# A helical minibinder against a Chloroflexota rhodanese domain

The binder covers a largely helical patch on a rhodanese domain-containing protein from unclassified Chloroflexota. Nonpolar side chains fill the middle of this surface, with polar and charged groups beside them and an acidic loop near the N-terminus off to one side. Every structure and every effect on binding described here comes from computational prediction, not experiment.

Target sequence: MSEEPFIELEPEEAATMLDEGRLTVIDVRQPYEYTSGHIEDATLVPIEGLYSFARSLAEQNLAKDAPIMFVCAVGQRSAAAAEVAAIAGFTSVYNLAGGMSNWTYTGLPVVRGN

Starting binder, 76 residues: LEEKVKRFRELFYKYKELFKNASARAIKRAYKDLLRRGRKLLKEVQEAGREELAEEVKYLRIMMTELYLDFAEANN

Here is the predicted structure of the unmutated complex.
């Protein structure tokens, strides 16, 4: 049976993992979305095409077993990013369920700017 | 393995045409089928050490993911 390529994380689960230092966060939105509010310490890697995104992700030099969570506004673009990460061989891949919309609704902290 | 990759390539282009005219349900089903086949095929070609084939399979999977993302964003 094939393993699921990535795991959907609810915001509270994601926040717990972040507090424990167990998660790298990649925000795949556009810069204006990121600067208007993002998860603290999230790295901005915008999707401008999934093939070029694969190269941008590789340039981050993350270990293939590093826990990585992808984030977008509502979880759709970041699910595609998570699939690309799985194709590239990453083995601990997560997607923030409901994206920044769900994160904010849950009441979790957001930072502004770069 | 070359023949399996050729059939996967043909399947991708068939589904690319399908995405133009099919219902959202048919598109989602086709996408899930392509994901499953692509994941299995990539594992097979990588285990066989077929690097050139693996790169093509990775490429096709990325392109299908992008095609589906474009569809999903246009419909929501």

The binder's third helix makes most of the contact. Its Lys58, Tyr59, Arg61, Ile62, Thr65 and Glu66 lie across target Leu50, Tyr51, Ala80, Glu83 and Ile87, while its Leu69 and Ala72 reach the end of the patch around target Gln76 and Arg77. The second helix adds Leu35, against target Glu83, and Arg39, against target Pro5. Binder Arg39 and Arg61 both form salt bridges to Glu83.

All mutations are in the binder. Each mutant is built on and compared with the reference, the best design up to that point.

## The third helix, from target Leu50 to Arg77

E73T leaves predicted affinity essentially unchanged, and the starting design remains the reference. Binder Glu73 only grazes target Gln76 and Arg77, and the shorter threonine makes no lasting contact. Binder Leu69 also slips off target Gln76, at no evident cost.

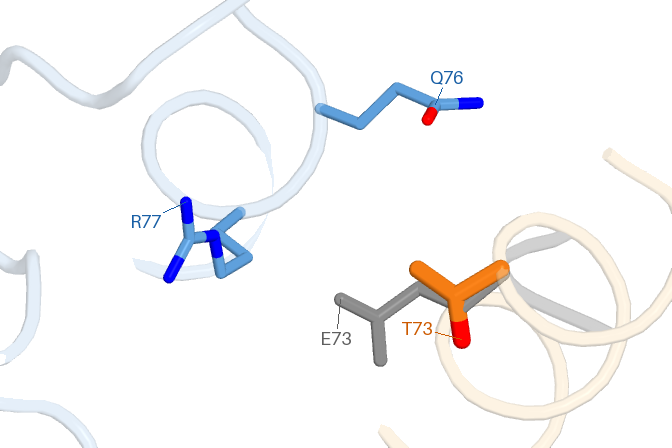
E73T beside target Gln76 and Arg77, with the old side chain in gray, the new one in orange and target residues in blue. Dashes in these pictures mark polar contacts in a single prediction; only those that persist from model to model count as bonds in the text.

The pair E66Q and N76Q is predicted to improve binding and becomes the reference. Binder Glu66 rests against target Leu50; glutamine keeps that contact and adds a hydrogen bond to the Leu50 backbone. An amide can donate a hydrogen bond where a carboxylate cannot, and it is easier to bury beside a leucine. Binder residue 76, in a loop, merely brushes the target's Gln76 before and after. E66Q is thus the likelier cause, though it is not tested alone.

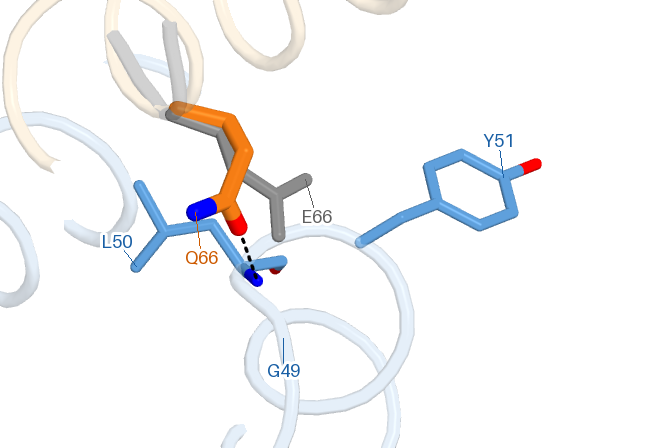
E66Q with target Gly49, Leu50 and Tyr51.

E73S ranks lower and is dropped. Serine gives up the glancing contact with target Gln76 and Arg77, but so does threonine, which is tolerated in the starting design. The contacts do not explain the difference.

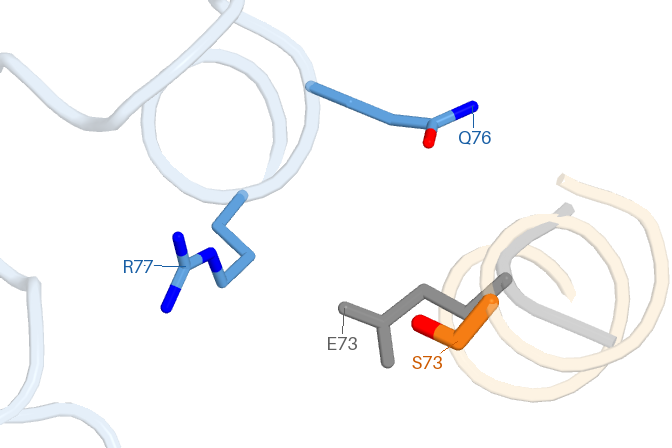
E73S near target Gln76 and Arg77.

With L34F, T65V and A72L together, predicted affinity increases, and all three are carried forward. Binder Val65 occupies the threonine's place against target Leu50, Ala80 and Glu83, with a methyl instead of a hydroxyl, which plausibly suits these mostly nonpolar surroundings. Leu72 offers target Gln76 more surface than alanine does, while position 34, in the second helix, stays out of the interface.

Binder Ile62 now also reaches target Val84. Meanwhile binder Arg39 leaves target Pro5, and both arginine salt bridges to Glu83 disappear. Better nonpolar packing may outweigh those losses, but the gain cannot be assigned to any one mutation.

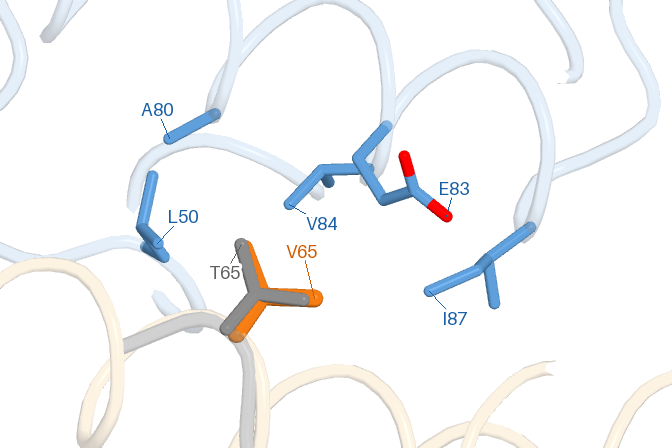
T65V among target Leu50, Ala80, Glu83, Val84 and Ile87.

## The nonpolar center and the second helix beside it

Combining I62D, L69K and E73K is predicted to impair binding severely, so the reference stands. In the reference, binder Ile62 sits among target Leu50, Tyr51, Val84 and Ile87, and Leu69 lies on target Gln76, Arg77 and Ala80. The mutant cannot be placed reliably on the target, so its contacts are unknown. Burying an aspartate among nonpolar residues should be costly, and the lysines could bring positive charge close to Arg77.

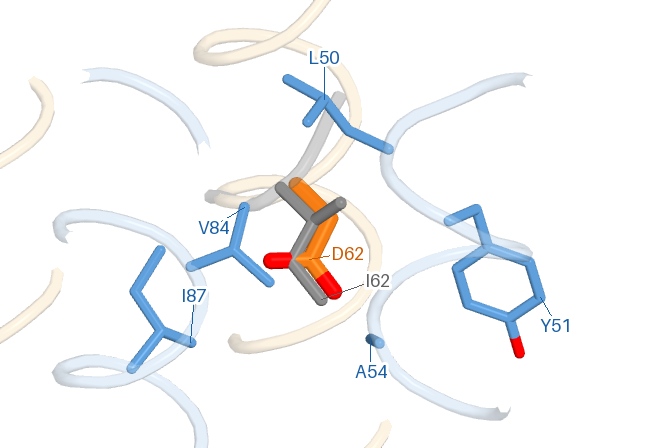
I62D, laid onto the earlier design's pose, with target Leu50, Tyr51, Ala54, Val84 and Ile87.

The mutant carrying L35I and Y59Q ranks far lower and is not kept. Isoleucine at binder position 35 still lies against target Glu83, but Gln59 hardly reaches target Tyr51, where the tyrosine packs. Binder Ile62 also loses target Val84, and a restored salt bridge from binder Arg61 to Glu83 does not make up the deficit. I suspect the missing aromatic ring, although L35I may contribute.

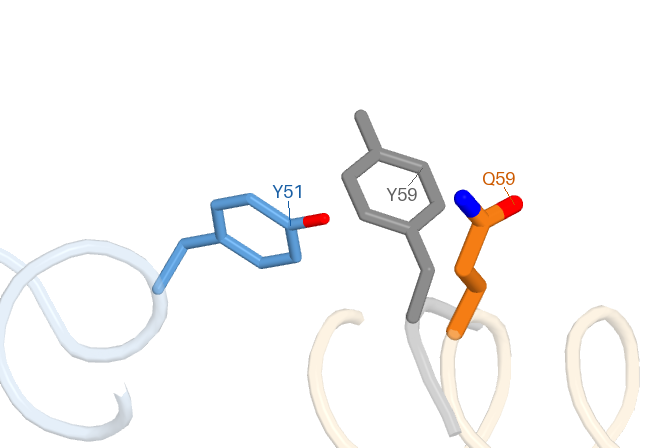
Y59Q opposite target Tyr51.

E17G has no appreciable effect on predicted affinity and is left aside. The position is in the binder's first helix, and neither residue engages the target. Glycine generally destabilizes helices, but no such penalty is apparent here.

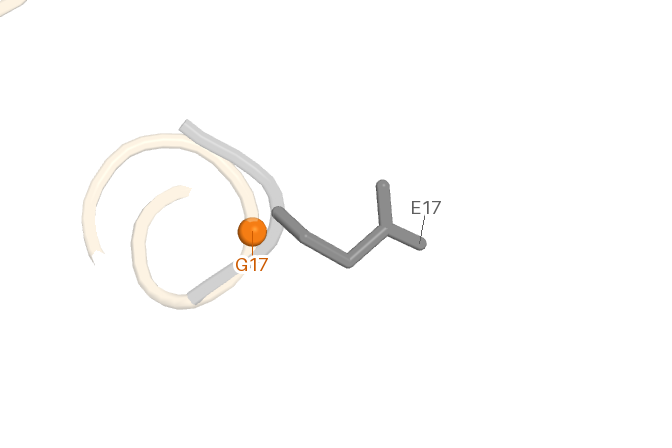
E17G, with no target residue close enough to be drawn.

Predicted affinity decreases sharply with L35R and V65Y, and both are discarded. Binder Arg35 trades leucine's packing on target Glu83 for salt bridges to Glu83 and Glu3, and it also lies along Glu3 and hydrogen-bonds to its backbone. Tyr65 touches the same target residues as valine. Farther along the helix, however, binder Leu69 loses target Ala80 and Leu72 loses target Gln76. The bulky ring may be propping the helix away from the surface; whatever the cause, the new polar contacts do not compensate.

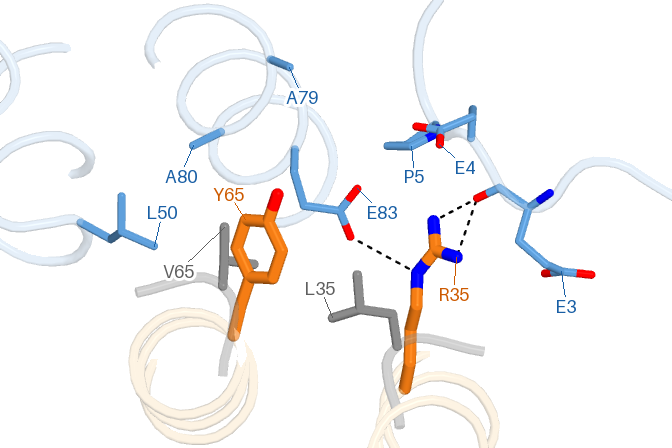
V65Y and L35R with target Glu3, Glu4, Pro5, Leu50, Ala80 and Glu83.

L35V with L72R ranks about level with the reference, which is retained. The shorter Val35 all but loses target Glu83, while binder Arg61 regains its salt bridge there. Arg72 keeps the leucine's packing against target Gln76 and adds a hydrogen bond to it. Either both positions are tolerant, or a loss at one offsets a gain at the other.

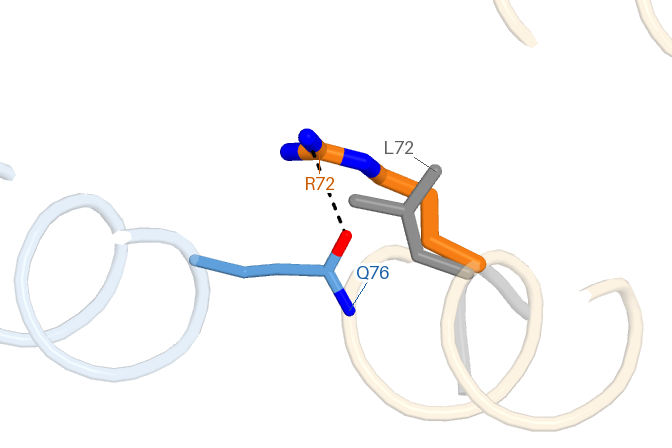
L72R against target Gln76.

For I62M with E73Y, predicted affinity decreases greatly, and neither mutation is kept. Binder Met62 holds on to target Leu50, Val84 and Ile87 but misses Tyr51, and Tyr73 loses even the glutamate's slight contact. The whole binder shifts: its Lys58 leaves target Ile87, its Tyr59 leaves Tyr51, and its Val65 leaves Leu50. In the new position, binder Arg39 returns to target Pro5 and both arginines pair with Glu83.

Since methionine is nonpolar too, the result suggests that isoleucine's compact, branched shape matters, though a role for Tyr73 cannot be excluded.

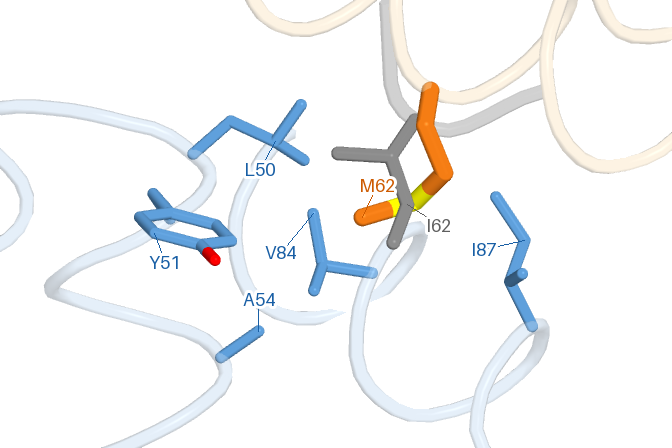
I62M with target Leu50, Tyr51, Ala54, Val84 and Ile87.

## The N-terminal loop and the Tyr51 edge

Y31H and R36E together make no real difference to predicted binding and are not adopted. Both are in the binder's second helix. Histidine loses the marginal contact of Tyr31 with target Glu83, and Glu36 exchanges the arginine's faint touch on target Glu3 for a hydrogen bond to target Ser2. That even a charge reversal is accommodated suggests these peripheral contacts count for little.

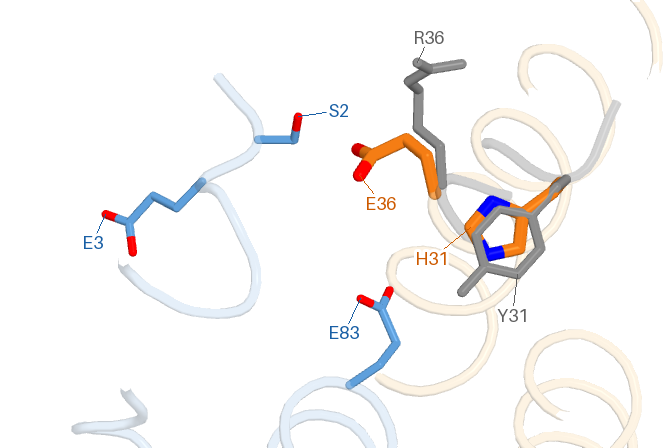
R36E and Y31H with target Ser2, Glu3 and Glu83.

Y59F ranks alongside the reference, so the tyrosine stays. Phenylalanine packs against target Tyr51 as the original ring does, and the hydroxyl appears dispensable. Set beside the mutant containing Y59Q, this points to the ring as the useful part of binder residue 59.

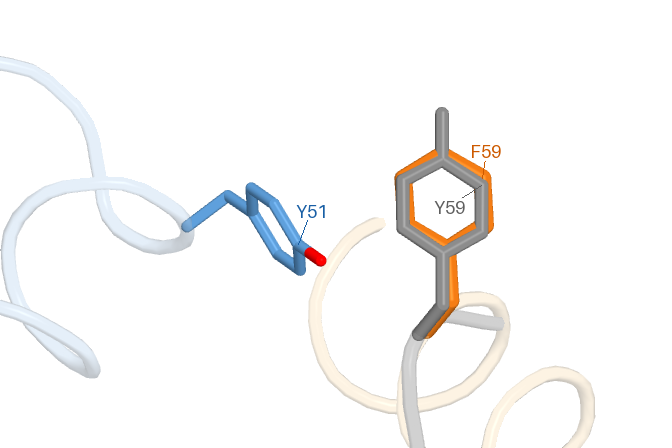
Y59F against target Tyr51.

## The Ile87 and Gln76 ends of the patch

R39K with I62D is predicted to impair binding drastically and is set aside. Once again no dependable pose emerges. Binder Arg39 has no persistent target contact in the reference, and lysine is a conservative replacement, whereas Asp62 puts a charge where isoleucine meets target Leu50, Tyr51, Val84 and Ile87. Both mutants containing I62D lose their pose, which makes the aspartate the probable cause.

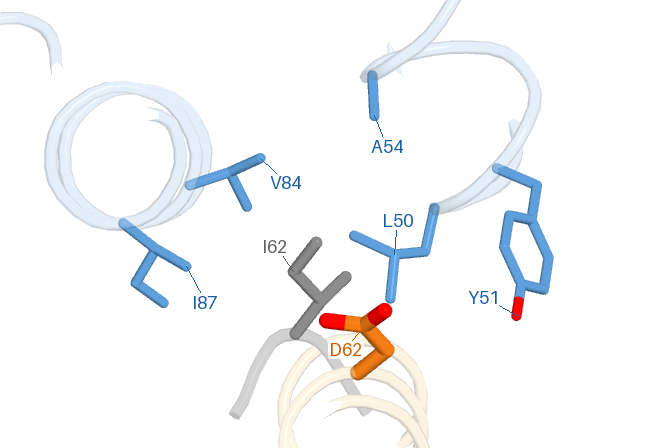
I62D with target Leu50, Tyr51, Ala54, Val84 and Ile87.

With L72H, predicted affinity decreases, and leucine is retained. Histidine still contacts target Gln76, so no lost partner accounts for the drop. Perhaps a rigid, polar ring fits that residue less well than the aliphatic chains of leucine or arginine.

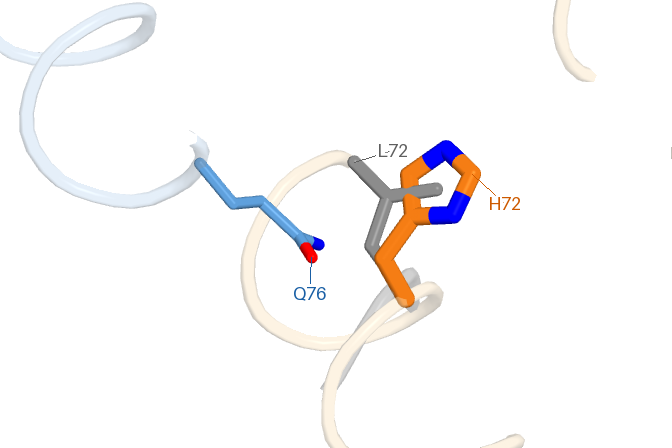
L72H against target Gln76.

R61M ranks higher and becomes the reference. In the preceding reference, binder Arg61 lies against target Ile87 without a salt bridge to Glu83. Methionine preserves that packing and removes a charge from beside a nonpolar side chain. Binder Arg39 also recovers its salt bridge to Glu83, possibly because there is no longer a second arginine nearby. The gain belongs to this one mutation, whether it acts directly or through Arg39.

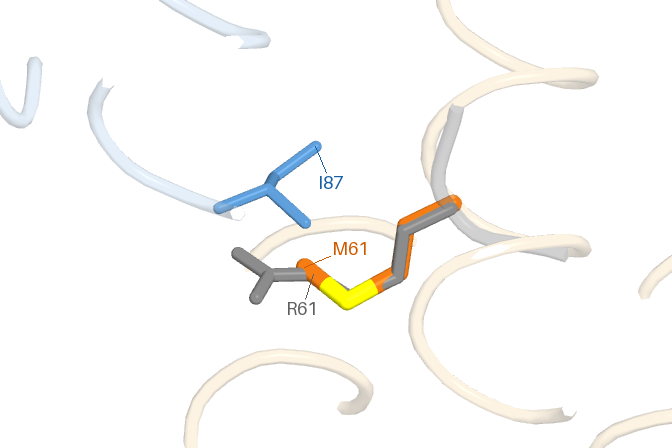
R61M against target Ile87.

A large fall in predicted affinity follows K32R, I62N and E73M, and none is carried forward. Binder Arg32 maintains the lysine's salt bridge to target Glu4, and Met73 only skims target Gln76. Asn62, however, keeps just Ile87 of the isoleucine's partners, losing target Leu50, Tyr51 and Val84, and binder Leu69 comes off target Gln76.

New hydrogen bonds, from binder Arg39 to the target Glu3 backbone and from binder Gln76 to target Gln76, do not rescue the mutant. The simplest reading is that even an uncharged polar residue is poorly suited to position 62.

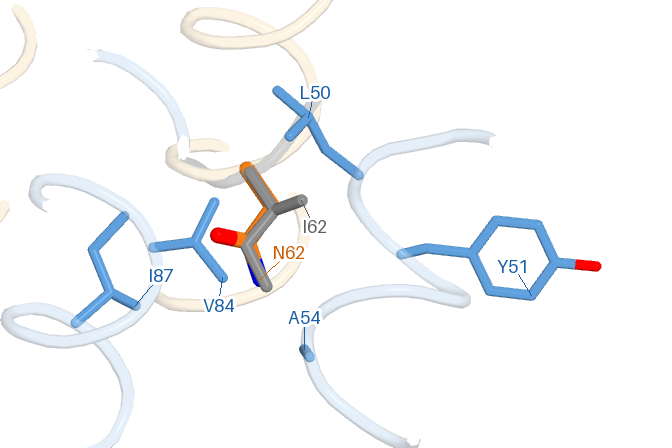
I62N with target Leu50, Tyr51, Ala54, Val84 and Ile87.

The combination of A22G, V65I and Q66K ranks much lower, leaving the reference in place. Binder residue 22 is in a loop and makes no stable target contact either way. Lys66 still lies on target Leu50 but lacks glutamine's hydrogen bond to its backbone, and the larger Ile65 keeps target Leu50 and Glu83 while exchanging Ala80 for Val84.

The neighbors rearrange as well. Binder Tyr59 and Ile62 both lose target Tyr51, Leu69 moves from target Gln76 to Ile47 and Leu50, and Arg39 gains a hydrogen bond to the target Glu3 backbone. Extra bulk at 65 and the lost hydrogen bond at 66 are both plausible causes, and this mutant cannot separate them.

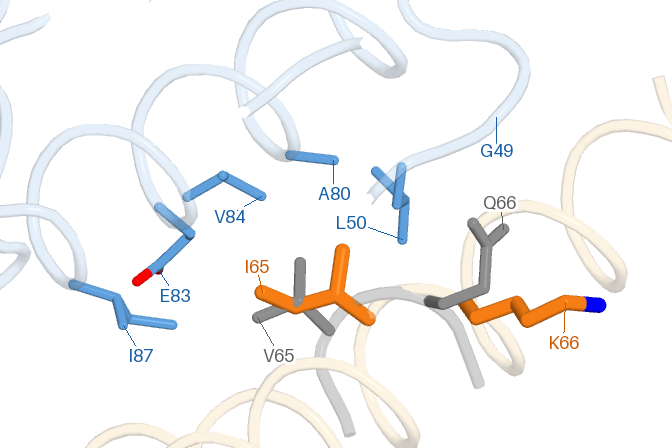
V65I and Q66K with target Gly49, Leu50, Ala80, Glu83, Val84 and Ile87.

## The interface as a whole

The best design carries L34F, R61M, T65V, E66Q, A72L and N76Q. It ranks far higher than the starting binder, and its interface is predicted with confidence.

Final binder: LEEKVKRFRELFYKYKELFKNASARAIKRAYKDFLRRGRKLLKEVQEAGREELAEEVKYLMIMMVQLYLDFLEANQ

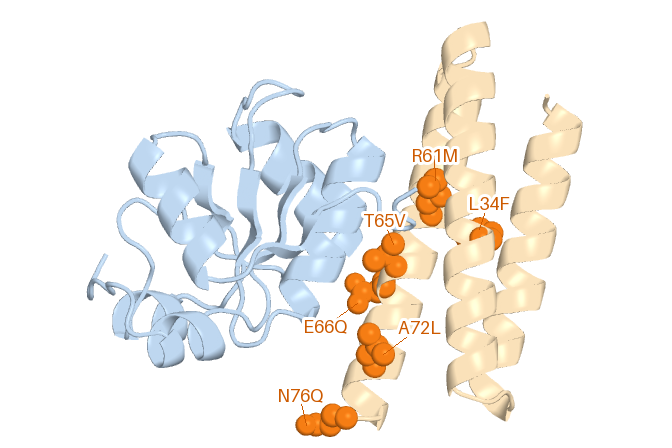
The final complex, with the target in pale blue, the binder in pale orange and side chains that differ from the start as orange spheres.

The predictions favor a closely fitted, mostly nonpolar face on the binder's third helix. At its center they favor Ile62 against target Leu50, Tyr51, Val84 and Ile87, and the small Val65 over target Leu50, Ala80 and Glu83. Replacements at 62 and larger residues at 65 all appear in mutants that rank far lower, though always alongside other mutations.

Around that center, the favored binder residues are an aromatic ring at 59 for target Tyr51, methionine at 61 for target Ile87, and glutamine at 66 for the target Leu50 backbone. Leucines at 69 and 72 cover the end near target Gln76, and Lys58 adds packing on target Ile87. From the second helix, Leu35 rests on target Glu83, Arg39 lies on target Pro5 and pairs with Glu83, and Lys32 pairs with target Glu4.

The predictions argue against charge or polarity at binder position 62, extra bulk at 65, histidine at 72 and serine at 73. Above all, they favor keeping the central packing intact, since salt bridges and hydrogen bonds added at the rim do not make up for its loss.